Researcher: The target is a bacterial ACT domain-containing protein, with this sequence: MKLKVSKTDVWAANIEDRPGGLARKLETLCAAGANLEFVIARRSPDKPGQGVVFLTPLKGARQVKAAQAAGFTPRKASTVRIEGDDKPGIGAKITSDLAAAGVNLRGLSAAAIGKKFVAHVALDSADDAAKAIRVLKALK

The starting design is an 89-residue minibinder: GPEEISEEEFLKIDDKYPDETEISNLGDIVAVSFAAGDEFYVALVQDKEIKKAYKVENGDELELGNRTIKVFIIKDGDEYPFYFDVKLN

Folding the sequences together gives this model.
Amino acid sequence: MKLKVSKTDVWAANIEDRPGGLARKLETLCAAGANLEFVIARRSPDKPGQGVVFLTPLKGARQVKAAQAAGFTPRKASTVRIEGDDKPGIGAKITSDLAAAGVNLRGLSAAAIGKKFVAHVALDSADDAAKAIRVLKALK
Amino acid sequence: GPEEISEEEFLKIDDKYPDETEISNLGDIVAVSFAAGDEFYVALVQDKEIKKAYKVENGDELELGNRTIKVFIIKDGDEYPFYFDVKLN
């Protein structure tokens, strides 16, 4: 199998837990030209009236400035984007091969559309991310 | 050493190379780095502003306030999935 594997930076911000809270954040990024591939937003269980949004990618200084102005910060966790043909067992293969290489996952999000999948794997360090990329690029 | 450039010059070049941009989280500083052919550029974003921007070479040290930021440019980097290693000294 052949995977496209690259590093990406995930950004996080607090949002208001009410209608429009997420929309205002996303509108600001859109105005700066952001074309997001991954967005997860949820309520913050420890902060009443607040939620959190995680998103990627932001490209270039204009989008970084807009993100900071809107309250986004890049997460310290390194994230690896994985794209490939969606086949039965691909998620188990990816996670098993990473485990065999000694890479523990901080998080995993994956979705499939048509015959393709995309996954975002959060890792504890840049070194773990580099190892994950090397392992996954070597898959046949 | 590093050649300081204006924010305007940095943004003009950055706009041409959006897929080459890399982000480094240095706490309250975010470094925005990119390659434009054989030329390399770094901006230091702090307090929602580009505070300084540079044309850089491998091993350059950048200054912002009391902090020194070291820039390493990584070529041939399948072991590293990015061109830049940017960190506080």

Which part of the target are we looking at?

Modeller: The site includes a loop, L58, K59 and G60, and the helix after it, with A61, R62, Q63, V64, K65, Q68 and A69. Strand residues D9, W11 and P74 complete it. All structures and binding outcomes here come from a structure prediction model, and none is measured. The starting design has no reliable predicted position on the target.

Researcher: The first step changes the binder by E49N/E79L. What happens?

Modeller: The pair is predicted to be harmful. It removes two negative charges, one in the fourth strand and one in a loop. Neither version docks convincingly, so contacts cannot explain the difference.

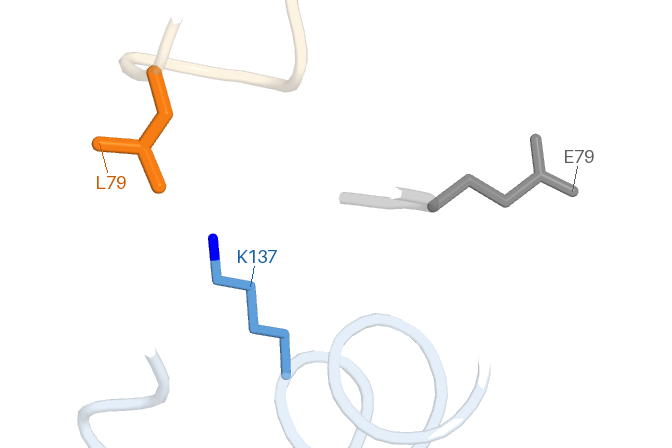
E79L near target K137, with the old binder laid onto the new pose; close-ups show the old side chain in gray, the new in orange and target residues in blue. Here and below, any dashes link polar atoms that lie close in one sampled model; the discussion ignores those that don't recur across predictions.

Researcher: What about D19L/E79Q on the starting design?

Modeller: That is predicted to destabilize the complex. An aspartate in the binder's first helix becomes hydrophobic, and the loop glutamate becomes a neutral amide. The binder's placement stays uncertain, and neither change can be blamed alone.

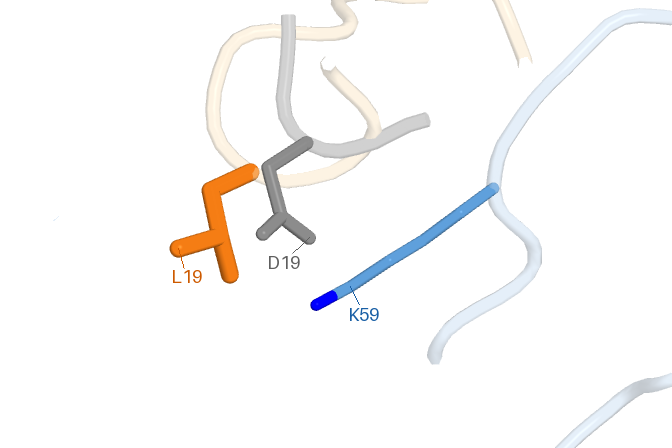
D19L on the binder, with target K59.

Researcher: And D15Y/F82Y?

Modeller: It is predicted to be harmful too. One tyrosine replaces a small acid in the first helix, while the other adds a hydroxyl to a ring in the seventh strand. There is no dependable interface from which to read a cause.

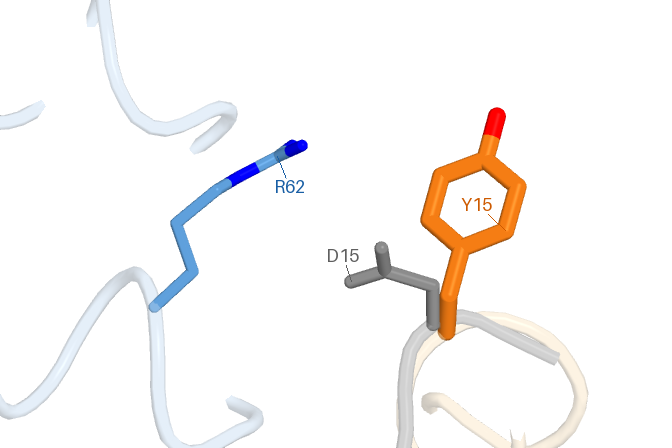
D15Y shown beside target R62.

Researcher: How does E7Y/V32S fare?

Modeller: The prediction is that it destabilizes the complex. The first helix trades an acid for an aromatic ring, and the second strand trades valine for a small polar residue. Serine generally favors strands less than valine, which might matter, but neither design has a trustworthy pose.

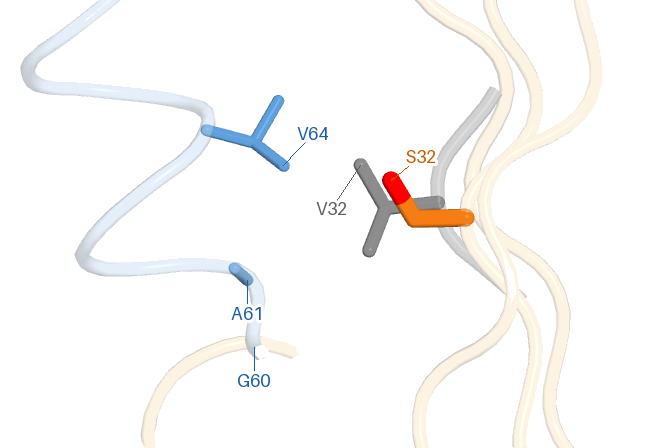
V32S with target G60, A61 and V64.

Researcher: What does I23E do alone?

Modeller: It is predicted to be harmful, so the start remains the best design so far. A hydrophobic side chain in the binder's first strand becomes charged. Burying a carboxylate is costly, so this position may prefer a nonpolar residue, though I have no reliable contacts for either version.

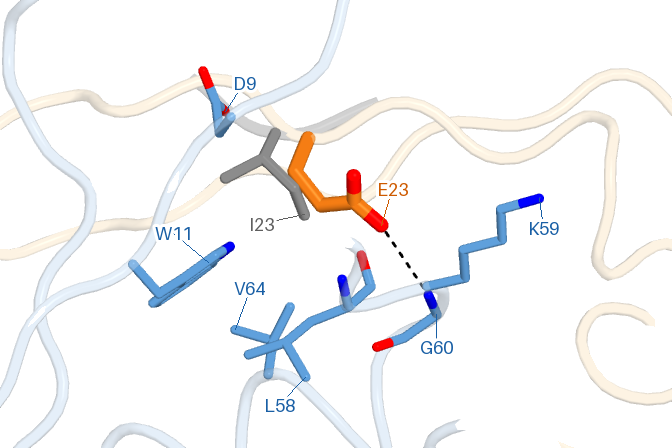
I23E among target D9, W11, L58, K59, G60 and V64.

Researcher: The next step is L11V/P18L, both in the first helix. What is the outcome?

Modeller: This pair is predicted to be helpful, and it gives the best design so far. The binder now takes a well-defined position, with V11 against target R62 and L18 against target K59. Arginine and lysine have hydrocarbon stems on which nonpolar side chains can rest. Replacing proline also restores a backbone NH and may steady the helix. The changes arrive together, so I cannot divide the credit, and both carry forward.

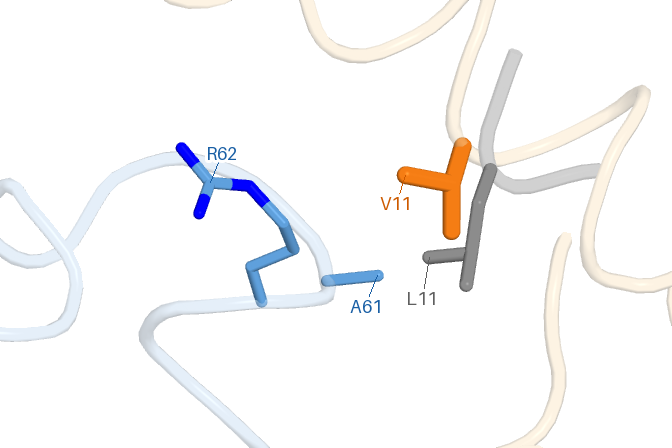
L11V beside target A61 and R62.

Researcher: On that background, what does D14L do?

Modeller: It is predicted to destabilize the complex greatly. Binder D14, in the first helix, lies against target G60 and hydrogen bonds to the backbone of A61, where the target's loop becomes a helix. Backbone NH groups at the start of a helix often lack partners, and a carboxylate suits them. Leucine's side chain cannot accept that bond, which probably explains why the binder loses its defined position.

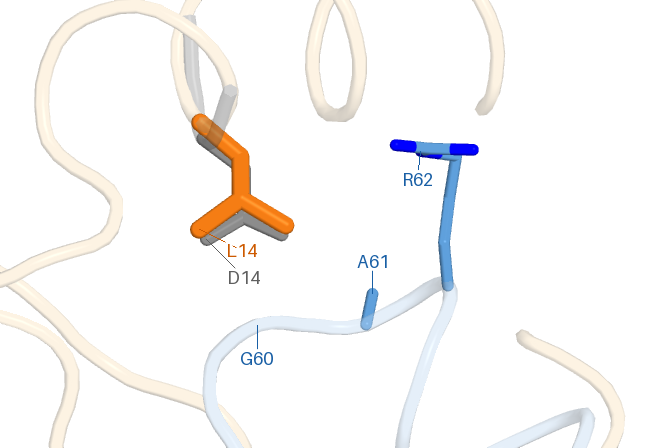
D14L laid onto the earlier design's pose, with target G60, A61 and R62.

Researcher: How about D15W/D19Q?

Modeller: That is predicted to be very harmful. In the best design so far, binder D15 forms a salt bridge with target R62, and D19 forms one with target K59. Both replacements are neutral, and the variant has no credible docking. Lost charge pairing is a plausible cause, although this step cannot separate the two bridges or exclude an effect of tryptophan's bulk.

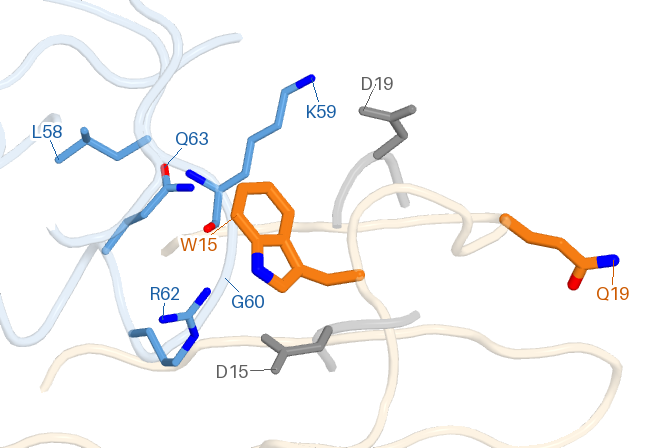
D15W/D19Q laid onto the earlier design's pose, with target L58, K59, G60, R62 and Q63.

Researcher: What follows from D14P/L18P?

Modeller: The complex is predicted to be strongly destabilized, and the pose becomes uncertain. The binder gives up both the aspartate that bonds to target A61 and the leucine that rests on target K59. Two prolines may also distort the first helix, so shape and side-chain chemistry could both contribute.

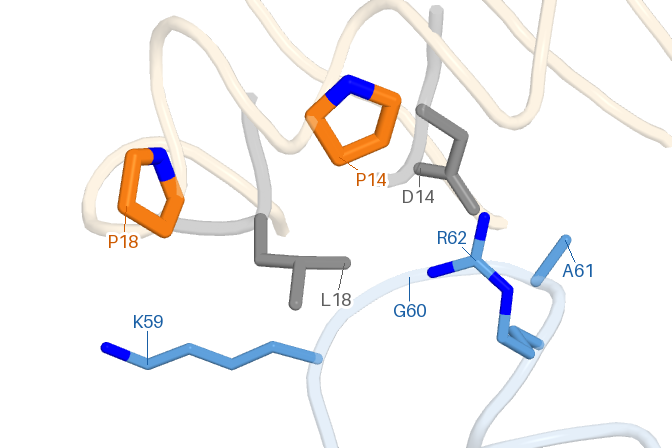
D14P/L18P with target K59, G60, A61 and R62.

Researcher: Moving to a binder loop, what about K48L?

Modeller: It is predicted to be harmful. Binder K48 sits against target Q68 and A69, and its backbone hydrogen bonds to Q68. Leucine could make the same backbone bond in principle, yet the variant cannot be placed reliably. Its branched side chain may fit poorly against this part of the target helix.

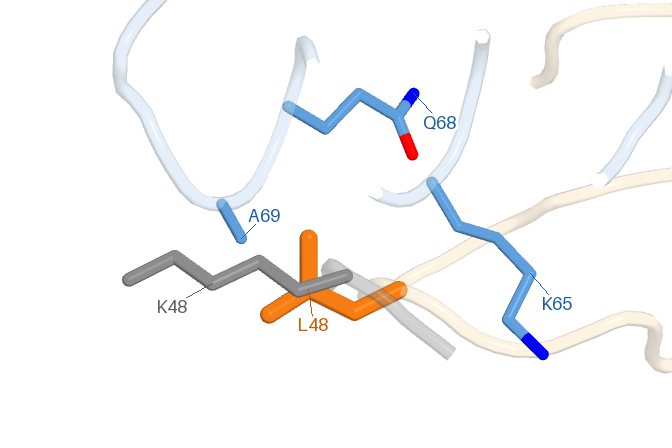
K48L near target K65, Q68 and A69.

Researcher: And L18Y/D47E?

Modeller: Together they are predicted to destabilize the complex. A larger aromatic residue replaces the leucine against target K59, and the loop acid at binder position 47, which only grazes target Q68, grows by one carbon. No clear pose remains to show which change is responsible.

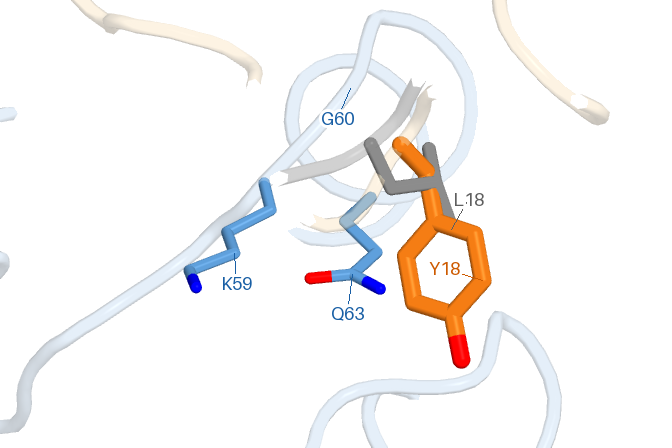
L18Y with target K59, G60 and Q63.

Researcher: What does L18E/E49P give?

Modeller: It is predicted to be severely harmful, with no settled placement. Glutamate might seem a natural partner for target K59, but it sacrifices the leucine's nonpolar contact. Binder E49 makes only marginal contact with target Q68, yet proline there could disrupt the fourth strand. Either change could account for the loss.

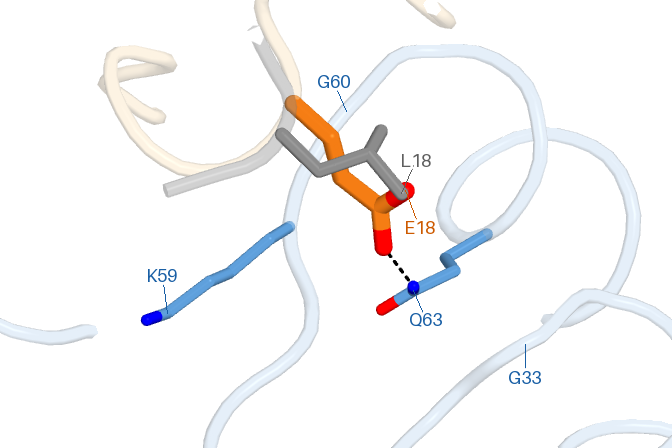
L18E with target G33, K59, G60 and Q63.

Researcher: What about L18K by itself?

Modeller: That change is predicted to destabilize the complex. The binder still docks, but where leucine rests on target K59, lysine only brushes K59, G60 and Q63. A new hydrogen bond from binder N25 to the backbone of target R75 does not make up the difference. I infer that leucine's packing is useful, and that a positive charge near K59 may add repulsion.

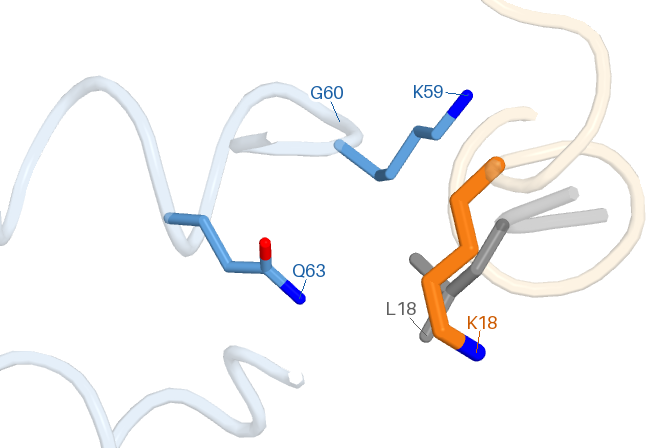
L18K alongside target K59, G60 and Q63.

Researcher: What does F10V/D14M do?

Modeller: It is predicted to be very harmful. Binder F10, in the first helix, lies against target A61, and valine has less reach. Methionine lacks the carboxylate with which binder D14 appears to hold the A61 backbone. The docking becomes unreliable, as with D14L, so the separate cost of F10V is unknown. The best design so far still carries only L11V/P18L.

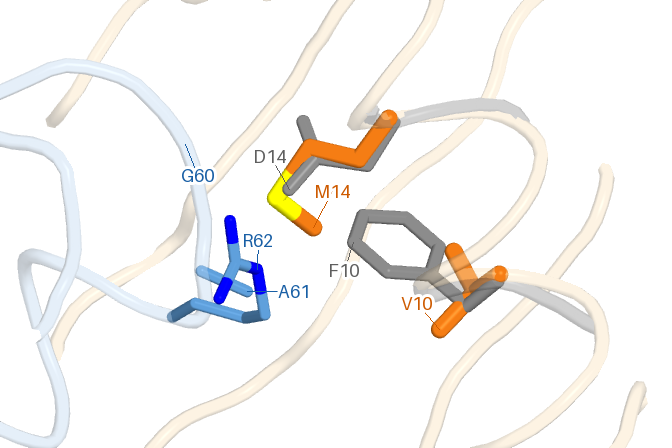
F10V/D14M laid onto the earlier design's pose, with target G60, A61 and R62.

Researcher: How does K48A compare with that design?

Modeller: It is predicted to stabilize the complex greatly, so the best design so far now carries L11V/P18L/K48A. Alanine keeps the same contacts as lysine, lying against target Q68 and A69 with a backbone hydrogen bond to Q68, so the contacts alone don't explain the gain. Leucine also removes the charge and is predicted to be harmful, which suggests that small size matters. A methyl group may let the binder's loop settle more comfortably against the target helix, where flexible lysine may fit better than branched leucine.

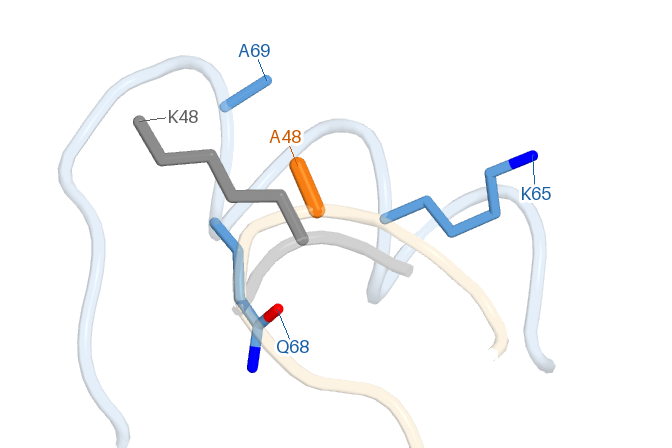
K48A near target K65, Q68 and A69.

Researcher: What happens with D14E/I23L?

Modeller: The pair is predicted to be helpful, and both changes are kept. Binder E14 preserves the contact with target G60 and the bond to the A61 backbone, and now also packs against A61. Binder L23 touches target W11 and V64, as isoleucine does. Elsewhere, binder V45 gains contact with target A61, while V30 loses target W11 and P74 and I50 loses target K65. Each changed residue keeps its chemistry and alters its shape, which may improve the fit, but neither can be credited alone.

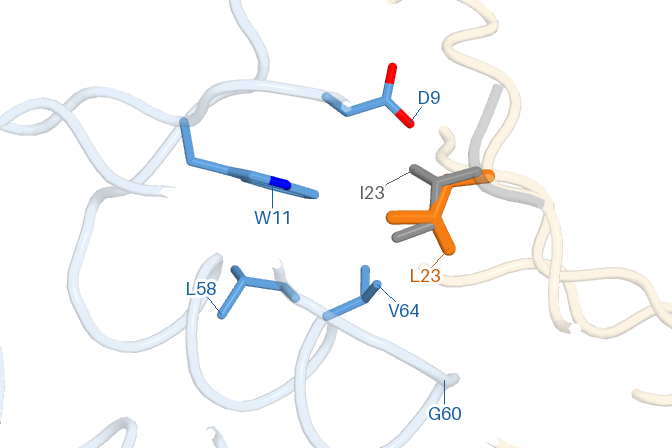
I23L among target D9, W11, L58, G60 and V64.

Researcher: Which design is best overall?

Modeller: The one with L11V/D14E/P18L/I23L/K48A, predicted to form a far more stable complex than the start, with a confidently modelled interface: GPEEISEEEFVKIEDKYLDETELSNLGDIVAVSFAAGDEFYVALVQDAEIKKAYKVENGDELELGNRTIKVFIIKDGDEYPFYFDVKLN

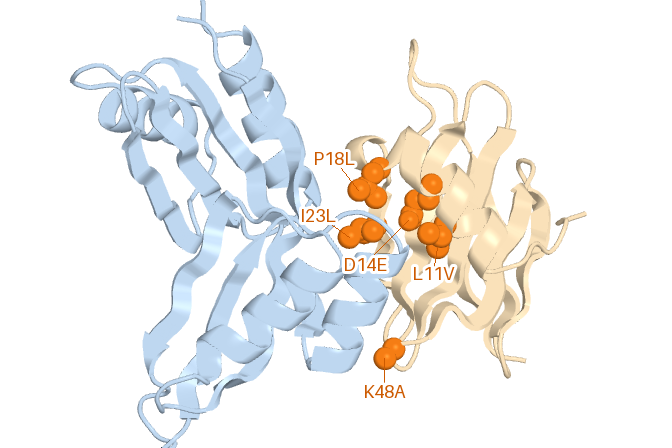
The whole final complex, with the target in pale blue, the binder in pale orange and side chains that differ from the start as orange spheres.

Researcher: What does this target want from a binder?

Modeller: The predictions favor nonpolar cover over target G60, A61, V64 and W11, supplied by binder F10, L23, V30, V32, V45 and I50. They favor an acid at binder position 14 to bond with the target A61 backbone, while binder T21 bonds to the G60 backbone. Around that core, binder L18 rests on target K59, and the acids D19 and E7 pair with target K59 and K65. At binder position 48 the predictions favor a small alanine, with the backbones of residues 47 and 48 bonding to target Q68.

They disfavor a nonpolar residue at binder position 14, an acid at 23, lysine at 18 and leucine at 48. Neutralizing the first helix's acids at 15 and 19, or putting proline into a helix or strand, also looks unfavorable, though that evidence comes only from paired changes.